Mutating a nanobody against a Shewanella adhesin domain

The target is an auto-transporter adhesin head GIN domain-containing protein from Shewanella: MYQVFRSFCALASVILPLQLAFAADNNIRLVQSDLELELGCIKSTQALSIALTLPKVFALSQDRSSLIIQNNNHVVAKLSGEASIRKFTGEANVDWLQSLTEIENAELTLEAISFRTGNTAISQFNLEKHKNNLSTFSASCKL

The starting binder is this nanobody, numbered sequentially along its chain: QVQLQESGGGLVQPGGSLRLSCAASGTYISLTNFGWYRQAPGKERELVASITSQGNKLYAESVEGRFTISRDNVKNTLYLQMNSLKPEDTAMYYCRDTSTDSWGQGTQVTVSS

Predicted complex (target, then binder):
């Protein structure tokens, strides 16, 4: 609902914030329970767009947000970005993703917070289960 | 019933420090997301710092490196250490228990030369 109201000029450009990620050269979408992860890359810059839908509403609209990624109770990454309703969006690069896929037997805890509401959403992501798909995706972005 | 009482605000010169306290009753600081929020006149209230139930400490970009959130589980008290204060930090500061959406009355911080 909120993405329909964000800017009809963006929808006339085809698209919700997630579809701005699809202006990328390659993309991948992973679904696990109520968690959805979408990644897109631009080969020339190695930029990586990240869209993560979490199982709980935590944000209003275009809130400033942070995503914390933990493995075995240790923070392995922190990204700044935006959040709306259940979705976090942020940016990184392909090397950042490759570094995550090198973690052995990773079961990641993903926690996003909205700096507007102070609310959080949290989920688990079994990186090991998706490692081959993510590794193939990151390799395709480097070709 | 959750009750939150802030204290420690006041008038301080730029570059100074203050430590805010939020004493909690009717809940345990260790069990839920607690945070410090601030609201300056004419502005929306914003999250300044939070300790999540997972133990992560999160800070707004404008205060990162200057403010430190902590808790004392024995005293059931949340703290905000504010260093290198700037006039832009002038606001009413509130503590909040996110799980019950409970707020304290606030404590005023004024940074003025």

All structures and binding effects described here are computed, and none has been measured.

1. The first step applies Y28I to the starting design, our initial incumbent. Y28 lies in the binder's CDR1 and has no steady contact with the target. The predicted effect is negative, and the variant cannot be placed on the target with confidence. The contacts do not explain this, although the tyrosine may help shape its loop.

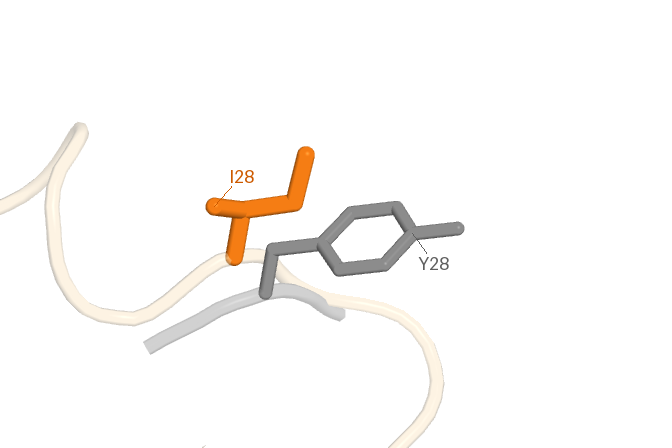
Y28I, with no target residue near enough to draw; in the close-ups, old side chains are gray, new ones orange and target residues blue. In every panel, a dashed line is a polar contact in that particular model; the description keeps to bonds found in a majority of the models.

2. K57I changes a CDR2 lysine that makes no lasting contact with the target. Here the predicted effect is positive, and the variant becomes the incumbent. I57 has no steady contact either, but its neighbor L58 now packs against target K78 and F115, while binder N33 loses its hydrogen bond to target T120. The benefit is probably indirect: β-branched isoleucine favors an extended backbone and may position L58 better.

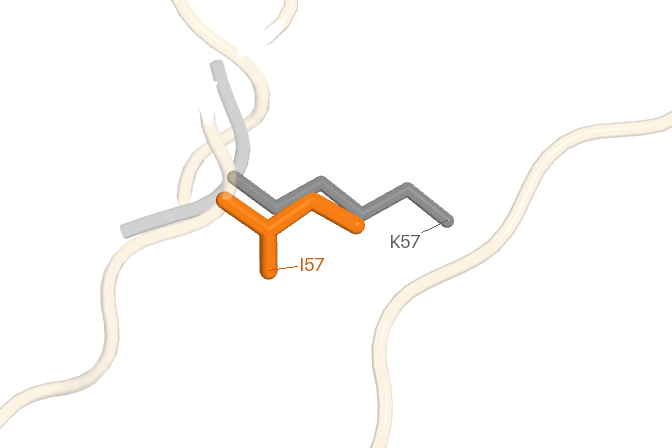
K57I, with no target residue close enough to appear.

3. Y28I is tried again, now with I57 present. The CDR1 tyrosine still has no regular partner on the target. Once more the predicted effect is negative, with no reliable binding pose, so Y28 stays. A residue can evidently matter without holding on to the target.

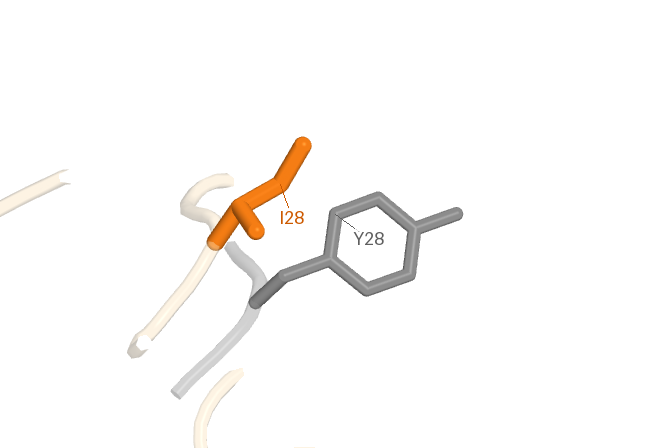
Y28I, with no target residue within drawing range.

4. N56W replaces a CDR2 asparagine that rests on target I68 and hydrogen-bonds to target Q70. The predicted effect is strongly negative. No dependable complex emerges, and N56 is kept. Tryptophan is much larger and cannot reproduce the amide's bonding geometry, so it probably fits poorly where a compact polar group sat.

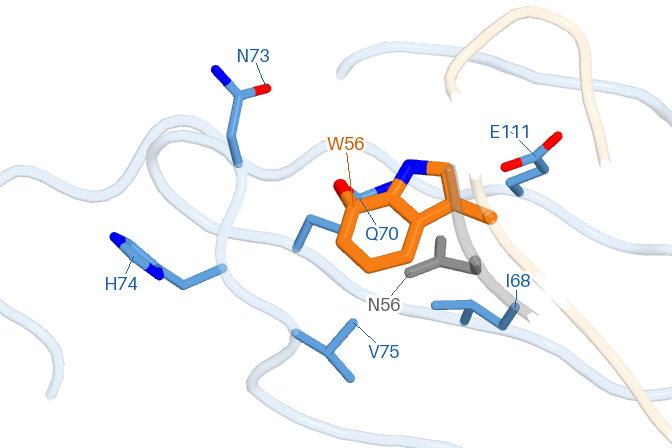
N56W beside target I68, Q70, V75 and E111.

5. T98I alters a CDR3 threonine that only grazes target G118 and N119. This mutation has a large negative predicted effect and leaves the pose uncertain. The incumbent stands. Isoleucine removes a hydroxyl and adds bulk near a polar part of the target, but such light contacts do little to explain so large a loss.

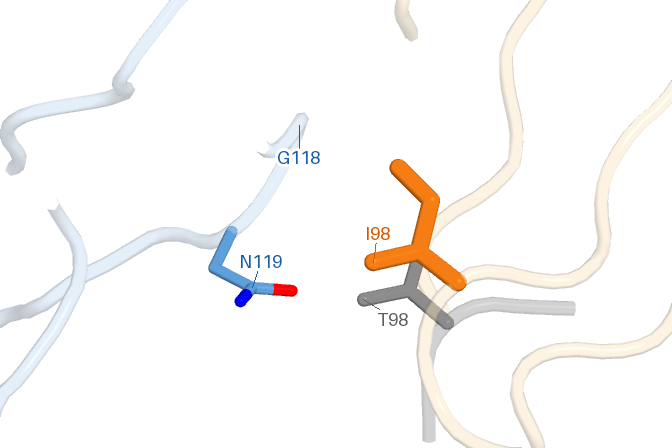
T98I near target G118 and N119.

6. Y59I exchanges a CDR2 tyrosine, in only faint contact with target F115, for an aliphatic residue. The predicted effect is sharply negative, with no convincing placement of the binder, and the mutation is dropped. Since the ring contributes little directly, it may instead support the segment of the nanobody that carries L58.

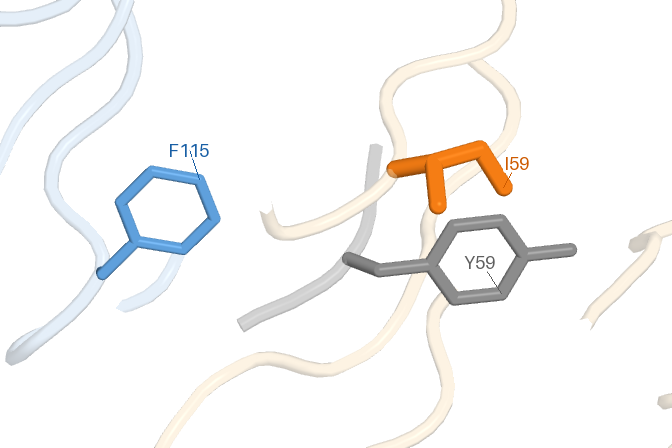
Y59I with target F115.

7. L58K puts a charge in CDR2, where the leucine packs against target I68, K78, I113 and F115. The result is a large negative predicted effect. The model no longer settles on a pose, and L58 remains. A lysine would probably have to shed water to enter this mostly hydrophobic patch, and would also face the like charge of target K78.

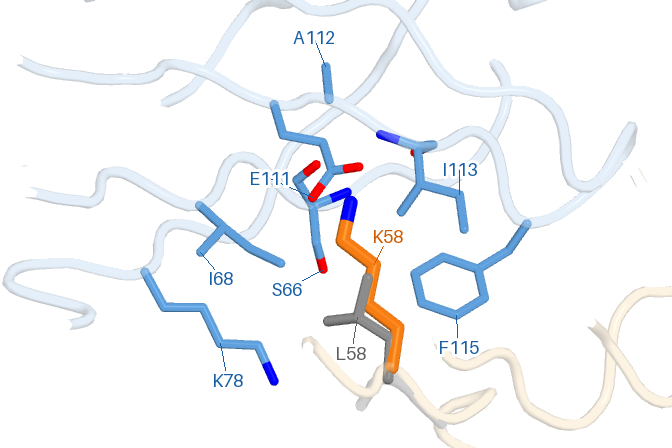
L58K, laid onto the incumbent's pose, among target I68, K78, I113 and F115.

8. R96H shortens a CDR3 arginine that hydrogen-bonds to target N119 and to the backbone of target T117. For this step the predicted effect is strongly negative, and no trustworthy pose remains. R96 is retained. Histidine probably lacks the reach, and the spread of hydrogen-bond donors, that arginine offers this edge of the site.

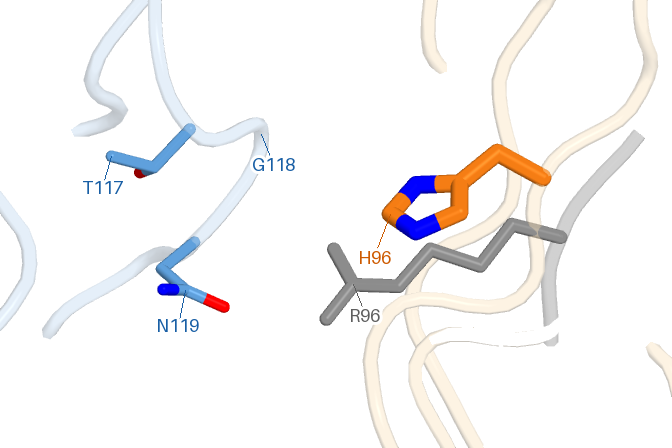
R96H facing target T117, G118 and N119.

9. Y28T/T32H/S53T/L58V changes CDR1 and CDR2 together. Y28 and T32 have no steady target contacts, S53 hydrogen-bonds to target E111, and L58 covers target I68, K78, I113 and F115. The combined predicted effect is negative. The pose is unresolved and the set is discarded. Valine may be too short for the patch, but Y28 has also proved sensitive, so the blame cannot be assigned.

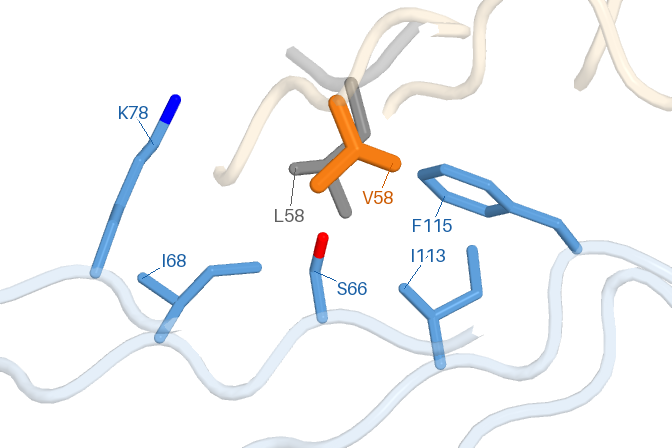
L58V with target S66, I68, K78, I113 and F115.

10. T52P/L58Q/R96P/T98N spans CDR2 and CDR3. T52 packs against and hydrogen-bonds to target E111, L58 occupies the hydrophobic patch, R96 bonds to target T117 and N119, and T98 brushes target G118 and N119. Together they give a strongly negative predicted effect, without a credible pose, and none is kept. The prolines remove hydrogen-bond donors and restrict the backbone, while glutamine makes position 58 polar; any of these could contribute.

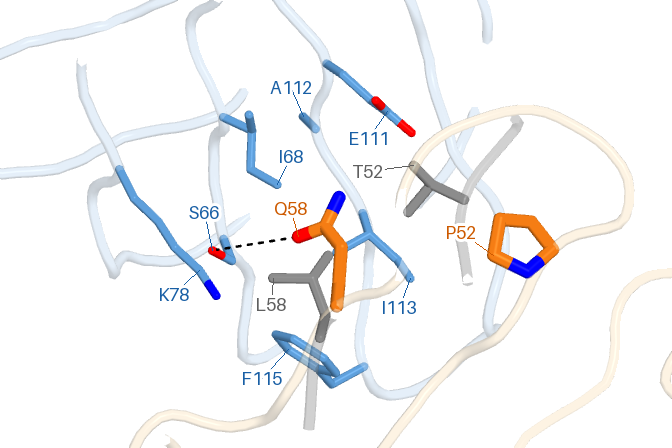
L58Q and T52P near target I68, E111, I113 and F115.

11. L58F substitutes an aromatic ring for the leucine lying against target I68, K78, I113 and F115. The predicted effect is strongly positive, making this the new incumbent. F58 keeps target I68, I113 and F115, gives up K78, and reaches S66 and E111. Binder N33 regains its bond to target T120, while binder L47 loses contact with target G118 and binder R96 loses its bond to target N119. The broad, flat ring probably covers the nonpolar face of these strands more completely than leucine does.

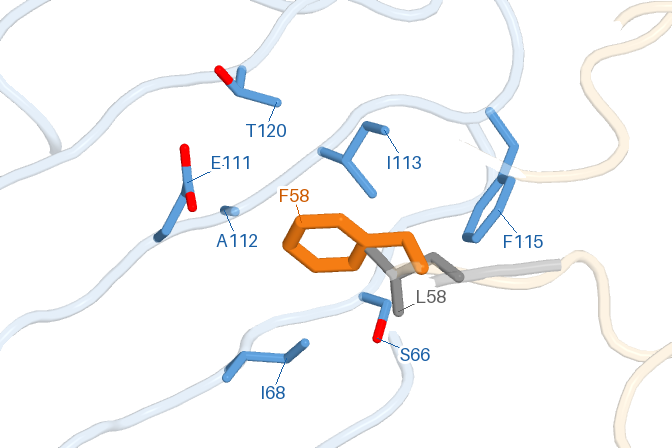
L58F among target S66, I68, E111, I113 and F115.

12. I29V/Q54L/F58I/T98I involves all three CDRs. I29 has no steady target contact, Q54 packs against target E111 and I122, F58 spans the patch just described, and T98 skims target G118 and N119. The predicted effect is negative and large, so the incumbent holds. L54 and I98 keep their predecessors' contacts and V29 gains none. I58 retains target I68, I113 and F115 but misses S66 and E111, and the bond from binder N33 to target T120 disappears. Losing the ring is a plausible cause, though T98I was also costly alone.

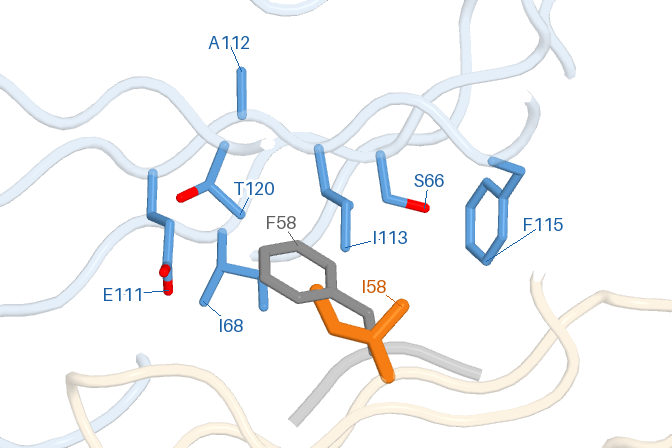
F58I against target S66, I68, E111, I113 and F115.

13. Next comes N56K/Y59V/R96K/T98D. N56 packs on target I68 and bonds to target Q70 and E111, while R96 bonds to the target T117 backbone. Y59 lightly touches target F115, as T98 does target G118 and N119. A strongly negative predicted effect follows, with no well-defined complex, and the set is rejected. Each position has already suffered from a single mutation, so several losses may be adding up.

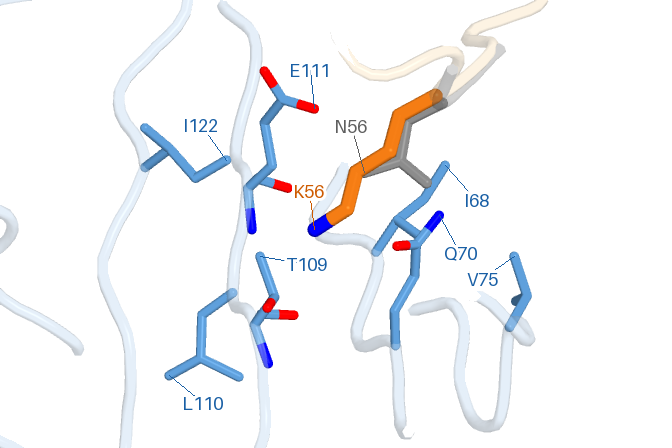
N56K, laid onto the incumbent's pose, near target I68, Q70 and E111.

14. Y59F removes only the hydroxyl from the tyrosine that grazes target F115. The predicted effect is essentially neutral, and the incumbent keeps Y59. F59 makes the same marginal contact. Set beside step 6, this suggests that the aromatic ring matters and the hydroxyl is dispensable.

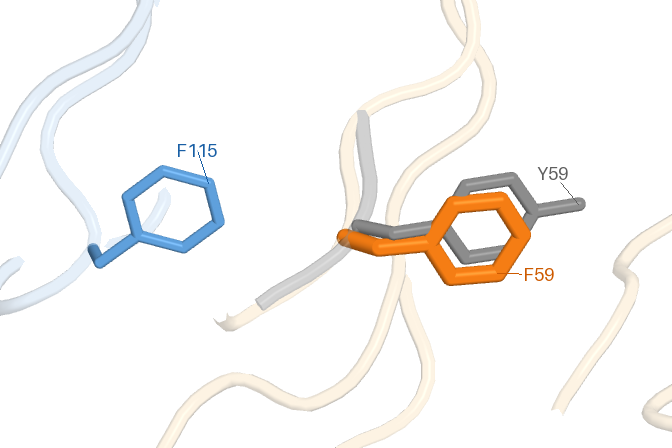
Y59F alongside target F115.

15. F34M/S53T/Q54I/S99D changes F34 in CDR1, S53 and Q54 in CDR2, and S99 in CDR3. In this incumbent only Q54 has steady target contacts, packing against E111 and I122. Overall the predicted effect is positive, and all four mutations are carried forward. I54 preserves that packing and adds a backbone hydrogen bond to target Q70. The other three still have no steady contacts, and binder A60 stops packing on target F115. Isoleucine may suit target I122 and seat the loop better, but no variant isolates its contribution.

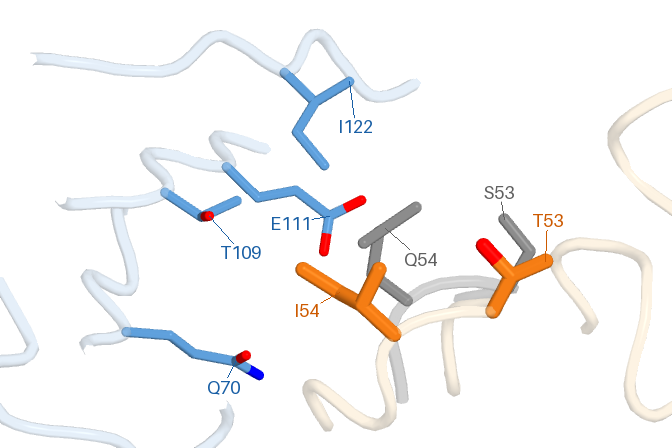
Q54I and S53T near target Q70, T109, E111 and I122.

16. N33K/S50D/I57L/R96K again reaches every CDR. N33 bonds to target T120 and R96 to the target T117 backbone, while S50 just touches target I113, and I57 target I68 and K78. The predicted effect proves strongly negative. No pose is reliable, and the incumbent is unchanged. The lysines may not reproduce the hydrogen bonds, and aspartate would put a charge beside hydrophobic target I113, but these causes cannot be separated.

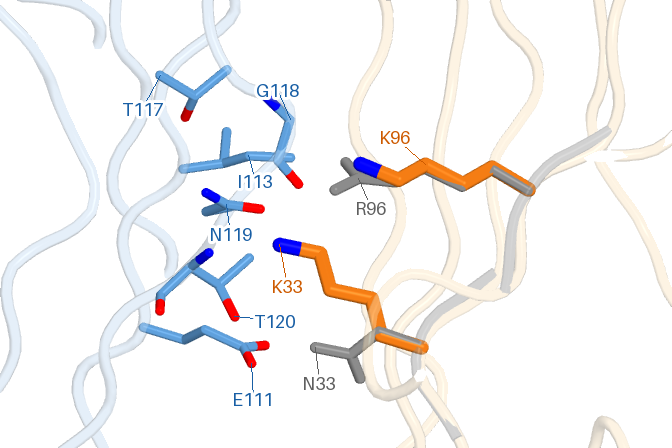
R96K and N33K, laid onto the incumbent's pose, near target T117, G118, N119 and T120.

17. T53S/I54Q/I57K/F58L restores the starting residues of CDR2. T53 has no steady contact, I54 engages target Q70, E111 and I122, I57 grazes target I68 and K78, and F58 covers target S66, I68, E111, I113 and F115. The predicted effect is heavily negative, with an uncertain pose, and the reversions are dropped. This agrees with the separate gains from K57I and L58F, and suggests that M34 and D99 cannot sustain the improvement alone.

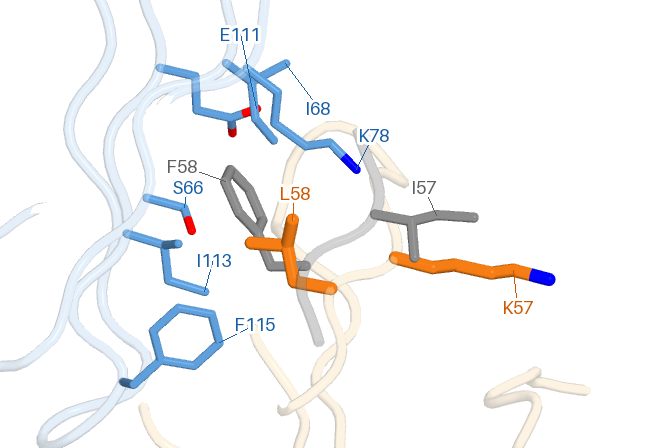
F58L and I57K near target S66, I68, K78, E111, I113 and F115.

The best design overall is the incumbent from step 15, carrying F34M/S53T/Q54I/K57I/L58F/S99D. Its predicted binding is far better than the starting design's, and its interface is modelled with confidence: QVQLQESGGGLVQPGGSLRLSCAASGTYISLTNMGWYRQAPGKERELVASITTIGNIFYAESVEGRFTISRDNVKNTLYLQMNSLKPEDTAMYYCRDTDTDSWGQGTQVTVSS

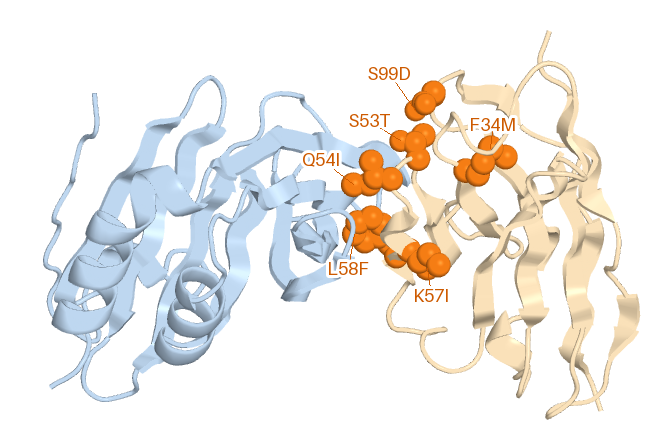
The final complex, with the target pale blue, the binder pale orange and side chains that differ from the start as orange spheres.

The predictions favor a binder that covers the target's hydrophobic patch of I68, I113 and F115. Phenylalanine is the best residue tried at binder position 58, with framework L47 alongside it. Isoleucine at 57 and an aromatic ring at 59 appear to help indirectly, and I54, accepted only as part of a group, packs against target E111 and I122.

Around that patch, the modelled interface relies on polar groups of the right length. Binder T52 and N56 bond to target E111, N56 also to target Q70, binder N33 to target T120, and binder R96 to the target T117 backbone. In the framework, Y37 packs on target G118, while binder E61 and E64 form salt bridges with target R64 and K78 respectively; these positions were never varied.

The predictions argue against a charge at binder position 58, a bulky ring at 56, a shorter side chain at 96, and isoleucine at 28, 59 or 98. Those last three positions touch the target little or not at all, so sparse contact is no guarantee that a residue is free to change.